# Side-chain swaps in a minibinder against chemotaxis protein CheW

Target sequence: MTDEAPLPQSDRRARILDERTRELARRRIGPRAAAAHGEAHLVCSLGRNHVGLPVASVAGVLPAKPCTPVPGAPPAVLGVFGHEGRTATAADLATALGVARAANGDPGGAGVFVMLKGADPRLALRVDSVQTVEPLAASEPAEAMGRDGGSAFAVGYAPLATPSGPAIVTLLDAERLVRSLLSPSPAPGA

Starting binder: SSLREDFREAYREFKELAKEEMQKLRELLEEMGISEEDIEETLEKTMKTLYIDFKPEFFQNYAASQ

This is the structural model for those sequences.
Amino acid sequence: MTDEAPLPQSDRRARILDERTRELARRRIGPRAAAAHGEAHLVCSLGRNHVGLPVASVAGVLPAKPCTPVPGAPPAVLGVFGHEGRTATAADLATALGVARAANGDPGGAGVFVMLKGADPRLALRVDSVQTVEPLAASEPAEAMGRDGGSAFAVGYAPLATPSGPAIVTLLDAERLVRSLLSPSPAPGA
Amino acid sequence: SSLREDFREAYREFKELAKEEMQKLRELLEEMGISEEDIEETLEKTMKTLYIDFKPEFFQNYAASQ
Repeated sequence: MTDEAPLPQSDRRARILDERTRELARRRIGPRAAAAHGEAHLVCSLGRNHVGLPVASVAGVLPAKPCTPVPGAPPAVLGVFGHEGRTATAADLATALGVARAANGDPGGAGVFVMLKGADPRLALRVDSVQTVEPLAASEPAEAMGRDGGSAFAVGYAPLATPSGPAIVTLLDAERLVRSLLSPSPAPGA
Repeated sequence: SSLREDFREAYREFKELAKEEMQKLRELLEEMGISEEDIEETLEKTMKTLYIDFKPEFFQNYAASQ
């Protein structure tokens, strides 16, 4: 059974992005329904995508470093590394979100590890880069938008003005990420 | 007392901390469903990395505090 649309991936991505833009426009008319406005978020890049992590959830940022691989771990898990006498697990955030990275658009850097608070053992998320810190509030809660499974960690979306034009920042739930990435795999090696 | 005694005590504290970290990591890997064989291999490699990475910084900071 082939239920897949014959459309190219680029066309499907464009349609999804266009639909998200239209949904945000339809709902921006009223007052913002997000929690405290101006809550600081660390804005990170994943290829052409932007994600935001609440600064209150970030323990630190460091250049990505080699990890000890964990055989049998889920694909998003890069491995384990040591930092300041403690262990941490590194996970690739793009893989965890199901977001495709532009391979030839990558500047060739190993990326950046964003250390999260509250996890023990500690968790680091690999992103392409850390862009800025911005006060952001979700203009659309992820629950109201009916997101598919690849966006299970999104709390909402916020617009961000950049020098190259407007962008949409996916605001992430750090606690939900930690819980999901540290829970048992549904299948060995998956 | 002596710098040698202080050094030994700091090293003992590091070893105890490292043991706690490895136990936490083991429990995480068990929760992730990783096989016992792969867990042991991962723990062994991680301990070596943790020891090398932390040891010079730990002792340099200790010496500076004297």

All structures and binding effects were predicted by evaluating computer-modelled interfaces; none was measured.

## Step 1: Gly31 and Trp32

Placing glycine in place of Glu31 and tryptophan in place of Met32, in the binder's first helix, was predicted to make binding much tighter. Both original residues had only grazed CheW. Gly31 formed a backbone-to-backbone hydrogen bond with the target's Ser185, while Trp32 settled against its Ala73, Pro74, Val77, Thr89 and Leu182 and hydrogen-bonded to the Ser183 backbone. A broad ring plausibly suited this largely nonpolar patch, although neither swap was tested alone. Both entered the parent sequence.

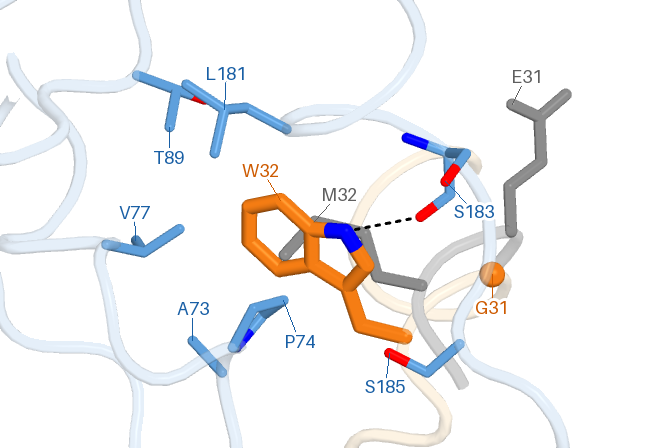
Gly31 and Trp32 near CheW's Pro74, Val77 and Ser185, with old side chains gray, new ones orange and target residues blue. Each close-up shows one of several predicted models, with close polar atoms joined by dashes; the text follows the consensus of the predictions, so the two can differ.

## Step 2: Gln17 and Glu53

Glutamine in place of Leu17 (first helix), with glutamate in place of Asp53 (second helix), was predicted to bind better than the parent sequence. Leu17 had lacked a steady partner; Gln17 lay against the target's Arg86 and hydrogen-bonded to its Gly85 backbone. Asp53 had only brushed CheW's Lys65 in this parent, whereas the longer glutamate formed a salt bridge. Both were kept.

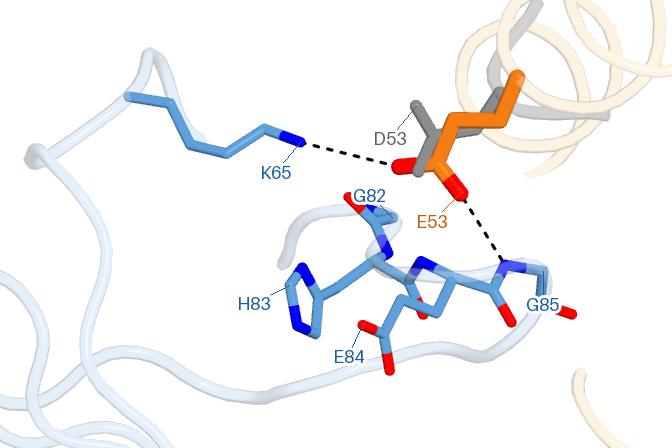
Glutamate in place of Asp53, near the target's Lys65 and His83.

## Step 3: Asn17 and Lys31

The predicted effect of asparagine in place of Gln17 and lysine in place of Gly31 was negative. The shorter amide lost hold of the target's Gly85 and Arg86, and Lys31 rested on its Pro184 without the Ser185 backbone bond. Either loss could have been responsible, and the pair was discarded.

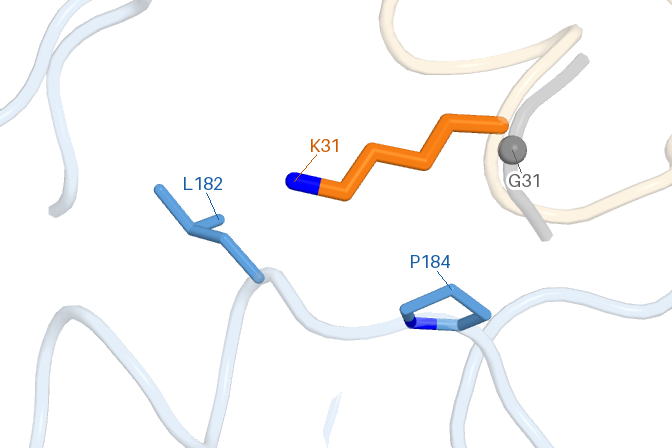
Lysine in place of Gly31, near the target's Leu182 and Pro184.

## Step 4: Gln21 and Tyr25

Glutamine in place of Glu21 with tyrosine in place of Leu25, both in the first helix, was computed to reduce affinity sharply. Neutral Gln21 retained a hydrogen bond to the target's Thr87 but lost the bond to that residue's backbone and the Arg86 salt bridge. Tyr25 touched CheW's Pro121 as well as Val80. The missing charge was a plausible cause, though not isolated. Neither swap was kept.

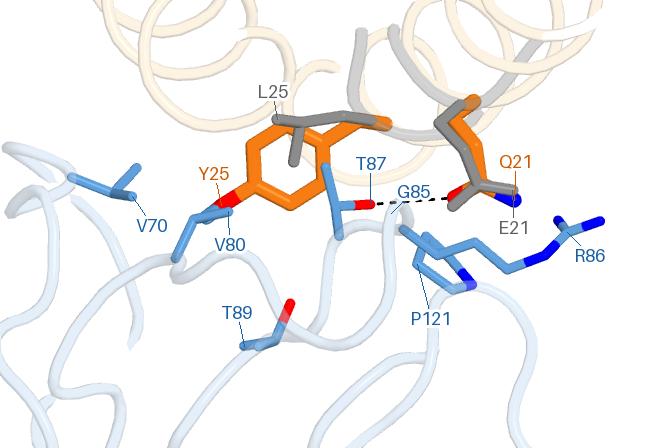
Gln21 and Tyr25 near the target's Val80, Arg86, Thr87 and Pro121.

## Step 5: Ile24 and Asp53

With isoleucine in place of Lys24 and aspartate in place of Glu53, modelled binding suffered. Ile24, in the first helix, exchanged a salt bridge with the target's Asp120 for contact with its Pro121. Asp53 apparently fell short of CheW's Lys65, breaking another salt bridge. The parent sequence stood.

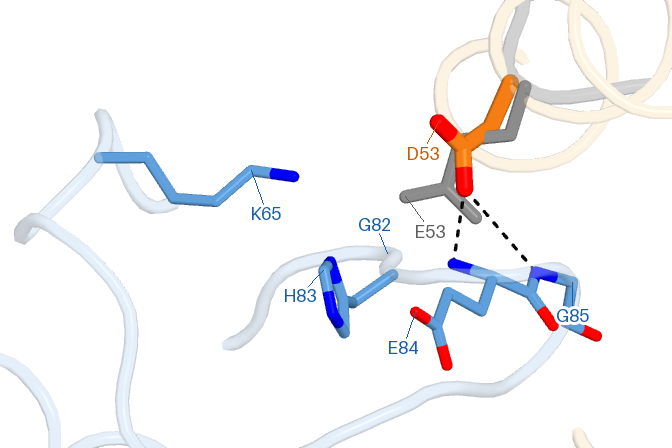
Aspartate in place of Glu53, near the target's Lys65 and Glu84.

## Step 6: Pro28

Proline in place of Leu28 was expected to weaken binding. Leucine had spanned the target's Pro121 and Leu182; proline reached only Pro121. Lacking a backbone amide hydrogen, it may also have strained the first helix. Leucine stayed.

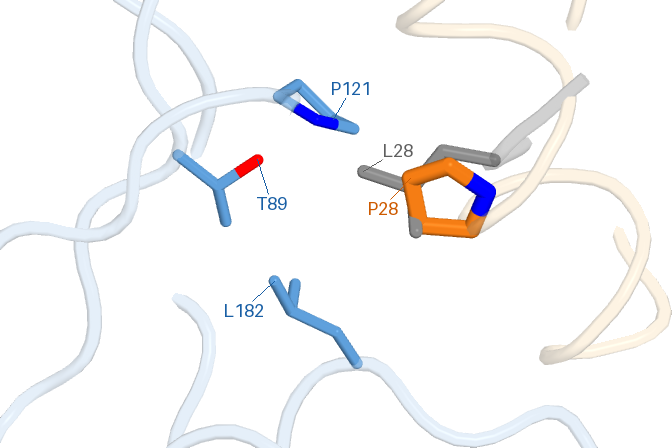
Proline in place of Leu28, near the target's Pro121 and Leu182.

## Step 7: Val53

Valine in place of Glu53 fell below the parent sequence in predicted binding. Short and uncharged, it lost the salt bridge to CheW's Lys65 and found no other steady partner. This lone swap supported the value of that charge pair, and glutamate remained.

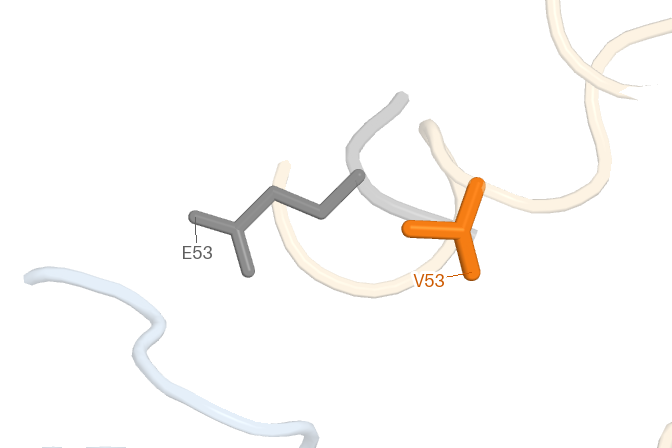
Valine in place of Glu53, with the old binder laid onto the new pose and no target residue close enough to draw.

## Step 8: Phe24

The computed effect of phenylalanine in place of Lys24 was neutral. The ring still lay against the target's Asp120, giving up the salt bridge but removing a positive charge near its Arg86. These changes may have offset each other, and the bridge appeared dispensable. Lysine was retained.

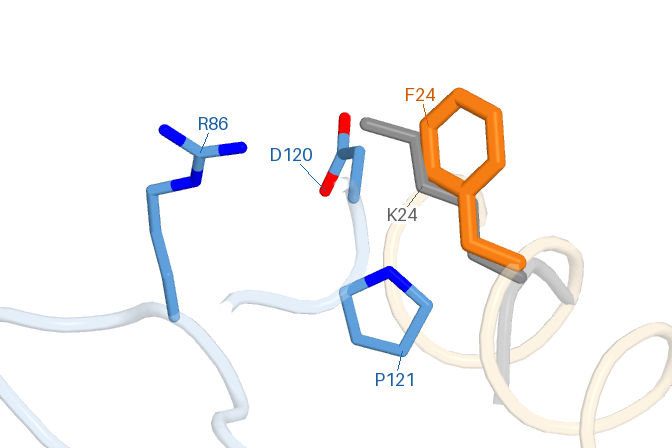
Phenylalanine in place of Lys24, near the target's Arg86 and Asp120.

## Step 9: Ala17 and Arg53

Alanine in place of Gln17 with arginine in place of Glu53 was a strongly affinity-reducing change in the prediction. Ala17 lost the contacts with the target's Gly85 and Arg86. Arg53, whose charge could not pair with CheW's Lys65, merely skimmed its Glu84 and Gly85. Two polar anchors had gone together, and both swaps were dropped.

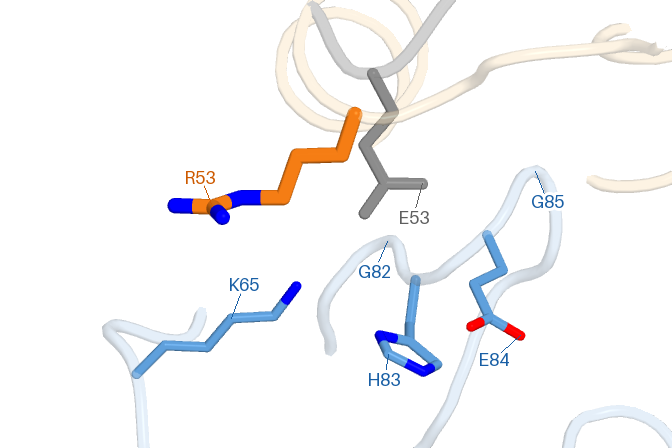
Arginine in place of Glu53, near the target's Lys65, Glu84 and Gly85.

## Step 10: Phe25 and Val32

With phenylalanine in place of Leu25 and valine in place of Trp32, predicted binding suffered greatly. The complex could not be modelled reliably, so the new contacts were uncertain. Valine was perhaps too small to cover the target's Ala73, Pro74 and Val77 as tryptophan had, but Phe25, replacing a leucine that met CheW's Val80, may have contributed. Neither was adopted.

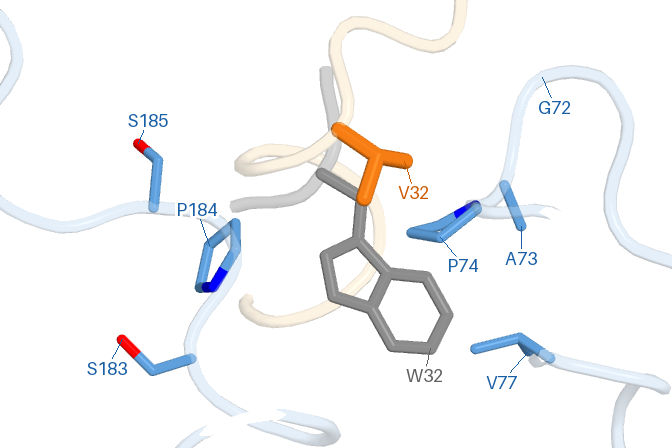
Valine in place of Trp32, near the target's Ala73, Pro74 and Val77.

## Step 11: Phe29

Introducing phenylalanine in place of Leu29, in the first helix, was predicted to tighten binding. Leucine had touched the target's Val70; the larger ring reached both Val70 and Val80, probably burying more nonpolar surface. The binder's Leu25 also gained contact with CheW's Thr87 and Pro121. Phe29 joined the parent sequence.

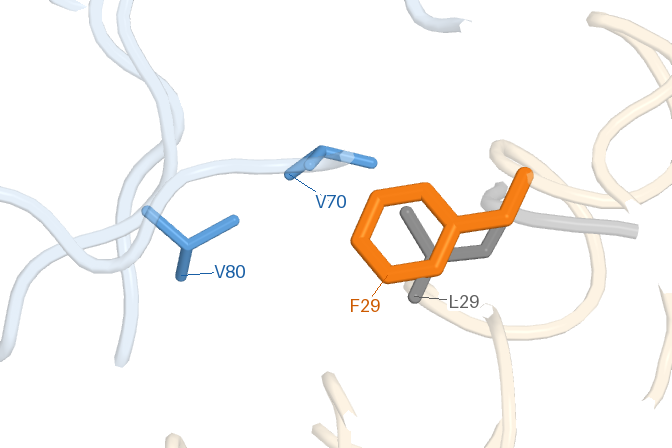
Phenylalanine in place of Leu29, beside the target's Val70 and Val80.

## Step 12: Trp54

Tryptophan in place of Phe54, in the second helix, ranked above the parent sequence in predicted binding. Neither residue touched CheW steadily in this comparison, so the contacts did not explain the gain. Trp54 was carried forward.

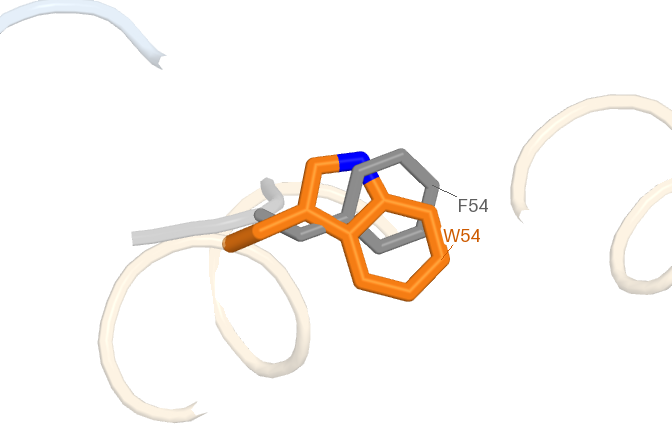
Tryptophan in place of Phe54, with no target residue close enough to draw.

## Step 13: Tyr25 and Tyr50

Tyrosine in place of both Leu25 and Leu50 had a neutral predicted effect. Tyr25 preserved leucine's packing and added hydrogen bonds to the target's Thr87 and Ala88 backbone; Tyr50, in the second helix, still rested on CheW's Arg86 and Thr87. The binder's Glu21, however, lost its own bonds to Thr87, possibly cancelling any benefit. Both leucines stayed.

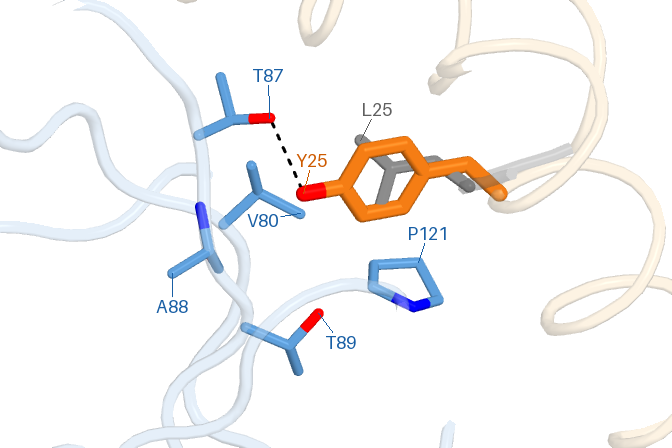
Tyrosine in place of Leu25, near the target's Val80, Thr87 and Ala88.

## Step 14: Arg45

Arginine in place of Lys45, in the second helix, was affinity-neutral in the model. Both long, positive side chains leaned on the target's Thr68, so the guanidinium group seemed to offer nothing extra. The parent sequence was unchanged.

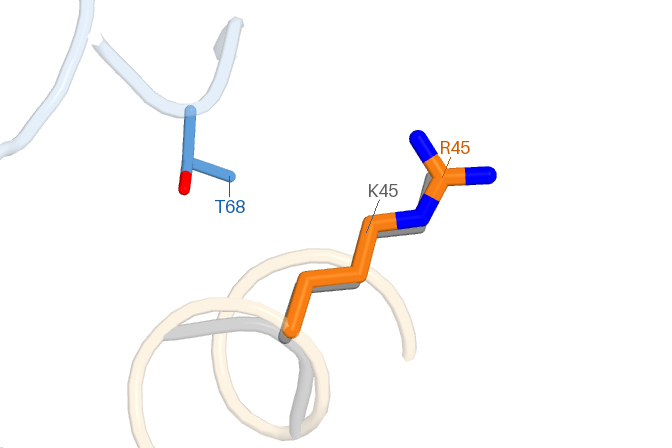
Arginine in place of Lys45, beside the target's Thr68.

## Step 15: Asp21 and Asn49

With aspartate in place of Glu21 and asparagine in place of Thr49, predicted binding improved. Asp21 kept the salt bridge to the target's Arg86 and the bond to its Thr87 backbone, though not to that side chain. In the second helix, Asn49 hydrogen-bonded to CheW's Thr68, which threonine had scarcely reached. The separate contributions were unresolved, and both swaps were kept.

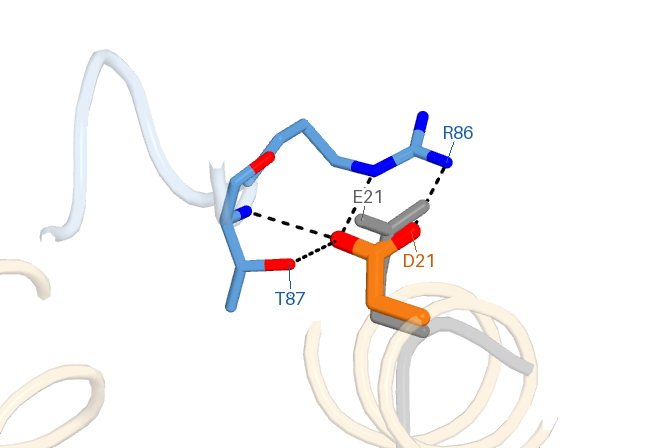
Aspartate in place of Glu21, beside the target's Arg86 and Thr87.

## Step 16: His25 and Tyr34

Histidine in place of Leu25 and tyrosine in place of Ile34 were together expected to make binding much weaker. His25 kept contact with the target's Val80 and Pro121 and added hydrogen bonds to its Thr87 and Thr89. Tyr34, in the binder's loop, met CheW's Val70 and Pro71 instead of Gly72. The added contacts did not explain the decline, though burying a polar imidazole may have been costly. Both were discarded.

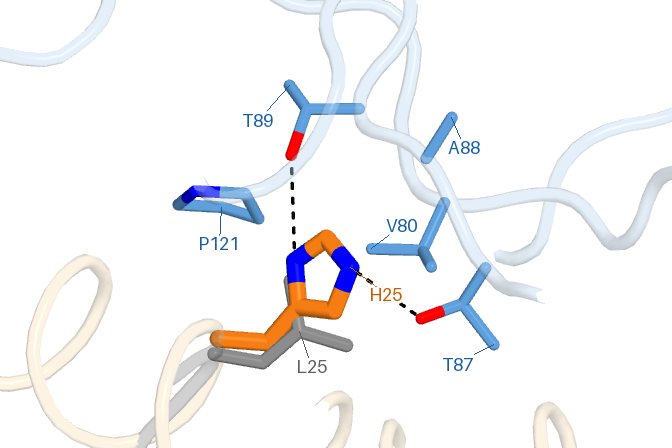
Histidine in place of Leu25, near the target's Val80, Thr87 and Thr89.

## Step 17: Tyr17

Tyrosine in place of Gln17 placed the binder below the parent sequence in predicted affinity. It gained a hydrogen bond to the target's Gly85 backbone but lost glutamine's contact with its Arg86, apparently a poor exchange. Glutamine remained.

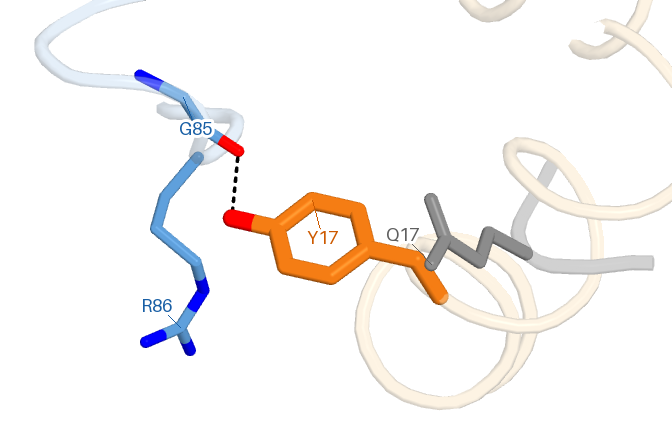
Tyrosine in place of Gln17, near the target's Gly85 and Arg86, with the old binder laid onto the new pose.

## The resulting design

The best design was that of step 15, carrying Gln17, Asp21, Phe29, Gly31, Trp32, Asn49, Glu53 and Trp54. Its interface was modelled with confidence, and it was predicted to bind far better than the starting binder.

Final sequence: SSLREDFREAYREFKEQAKEDMQKLRELFEGWGISEEDIEETLEKTMKNLYIEWKPEFFQNYAASQ

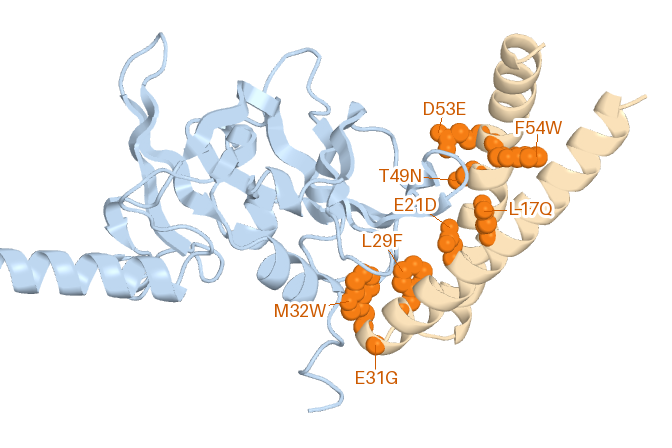
The whole final complex, with CheW pale blue, the binder pale orange and side chains differing from the start as orange spheres.

## What the predictions favored against CheW

The predictions favored a nonpolar face on the binder's first helix: Leu25 against the target's Val80 and Pro121, Leu28 against Pro121 and Leu182, Phe29 across Val70 and Val80, and Trp32 over Ala73, Pro74 and Val77. Beside it, Gly31 bonded to the target's Ser185 backbone.

Around this face, they favored glutamine at binder position 17 and an acid at 21 for CheW's Arg86 and Thr87, asparagine at 49 for its Thr68, and glutamate at 53 for its Lys65. The evidence for positions 21, 31, 32 and 49 came only from paired swaps. Trp54 was preferred for unexplained reasons, while position 24 tolerated phenylalanine and 45 tolerated arginine.

The clearest swaps to avoid were proline at 28, valine at 53 and tyrosine at 17. Paired swaps also cautioned against shortening 17 or 53, reversing the charge at 53, neutralizing 21, shrinking 32, or combining His25 with Tyr34. Extra hydrogen bonds alone did not ensure better predicted binding.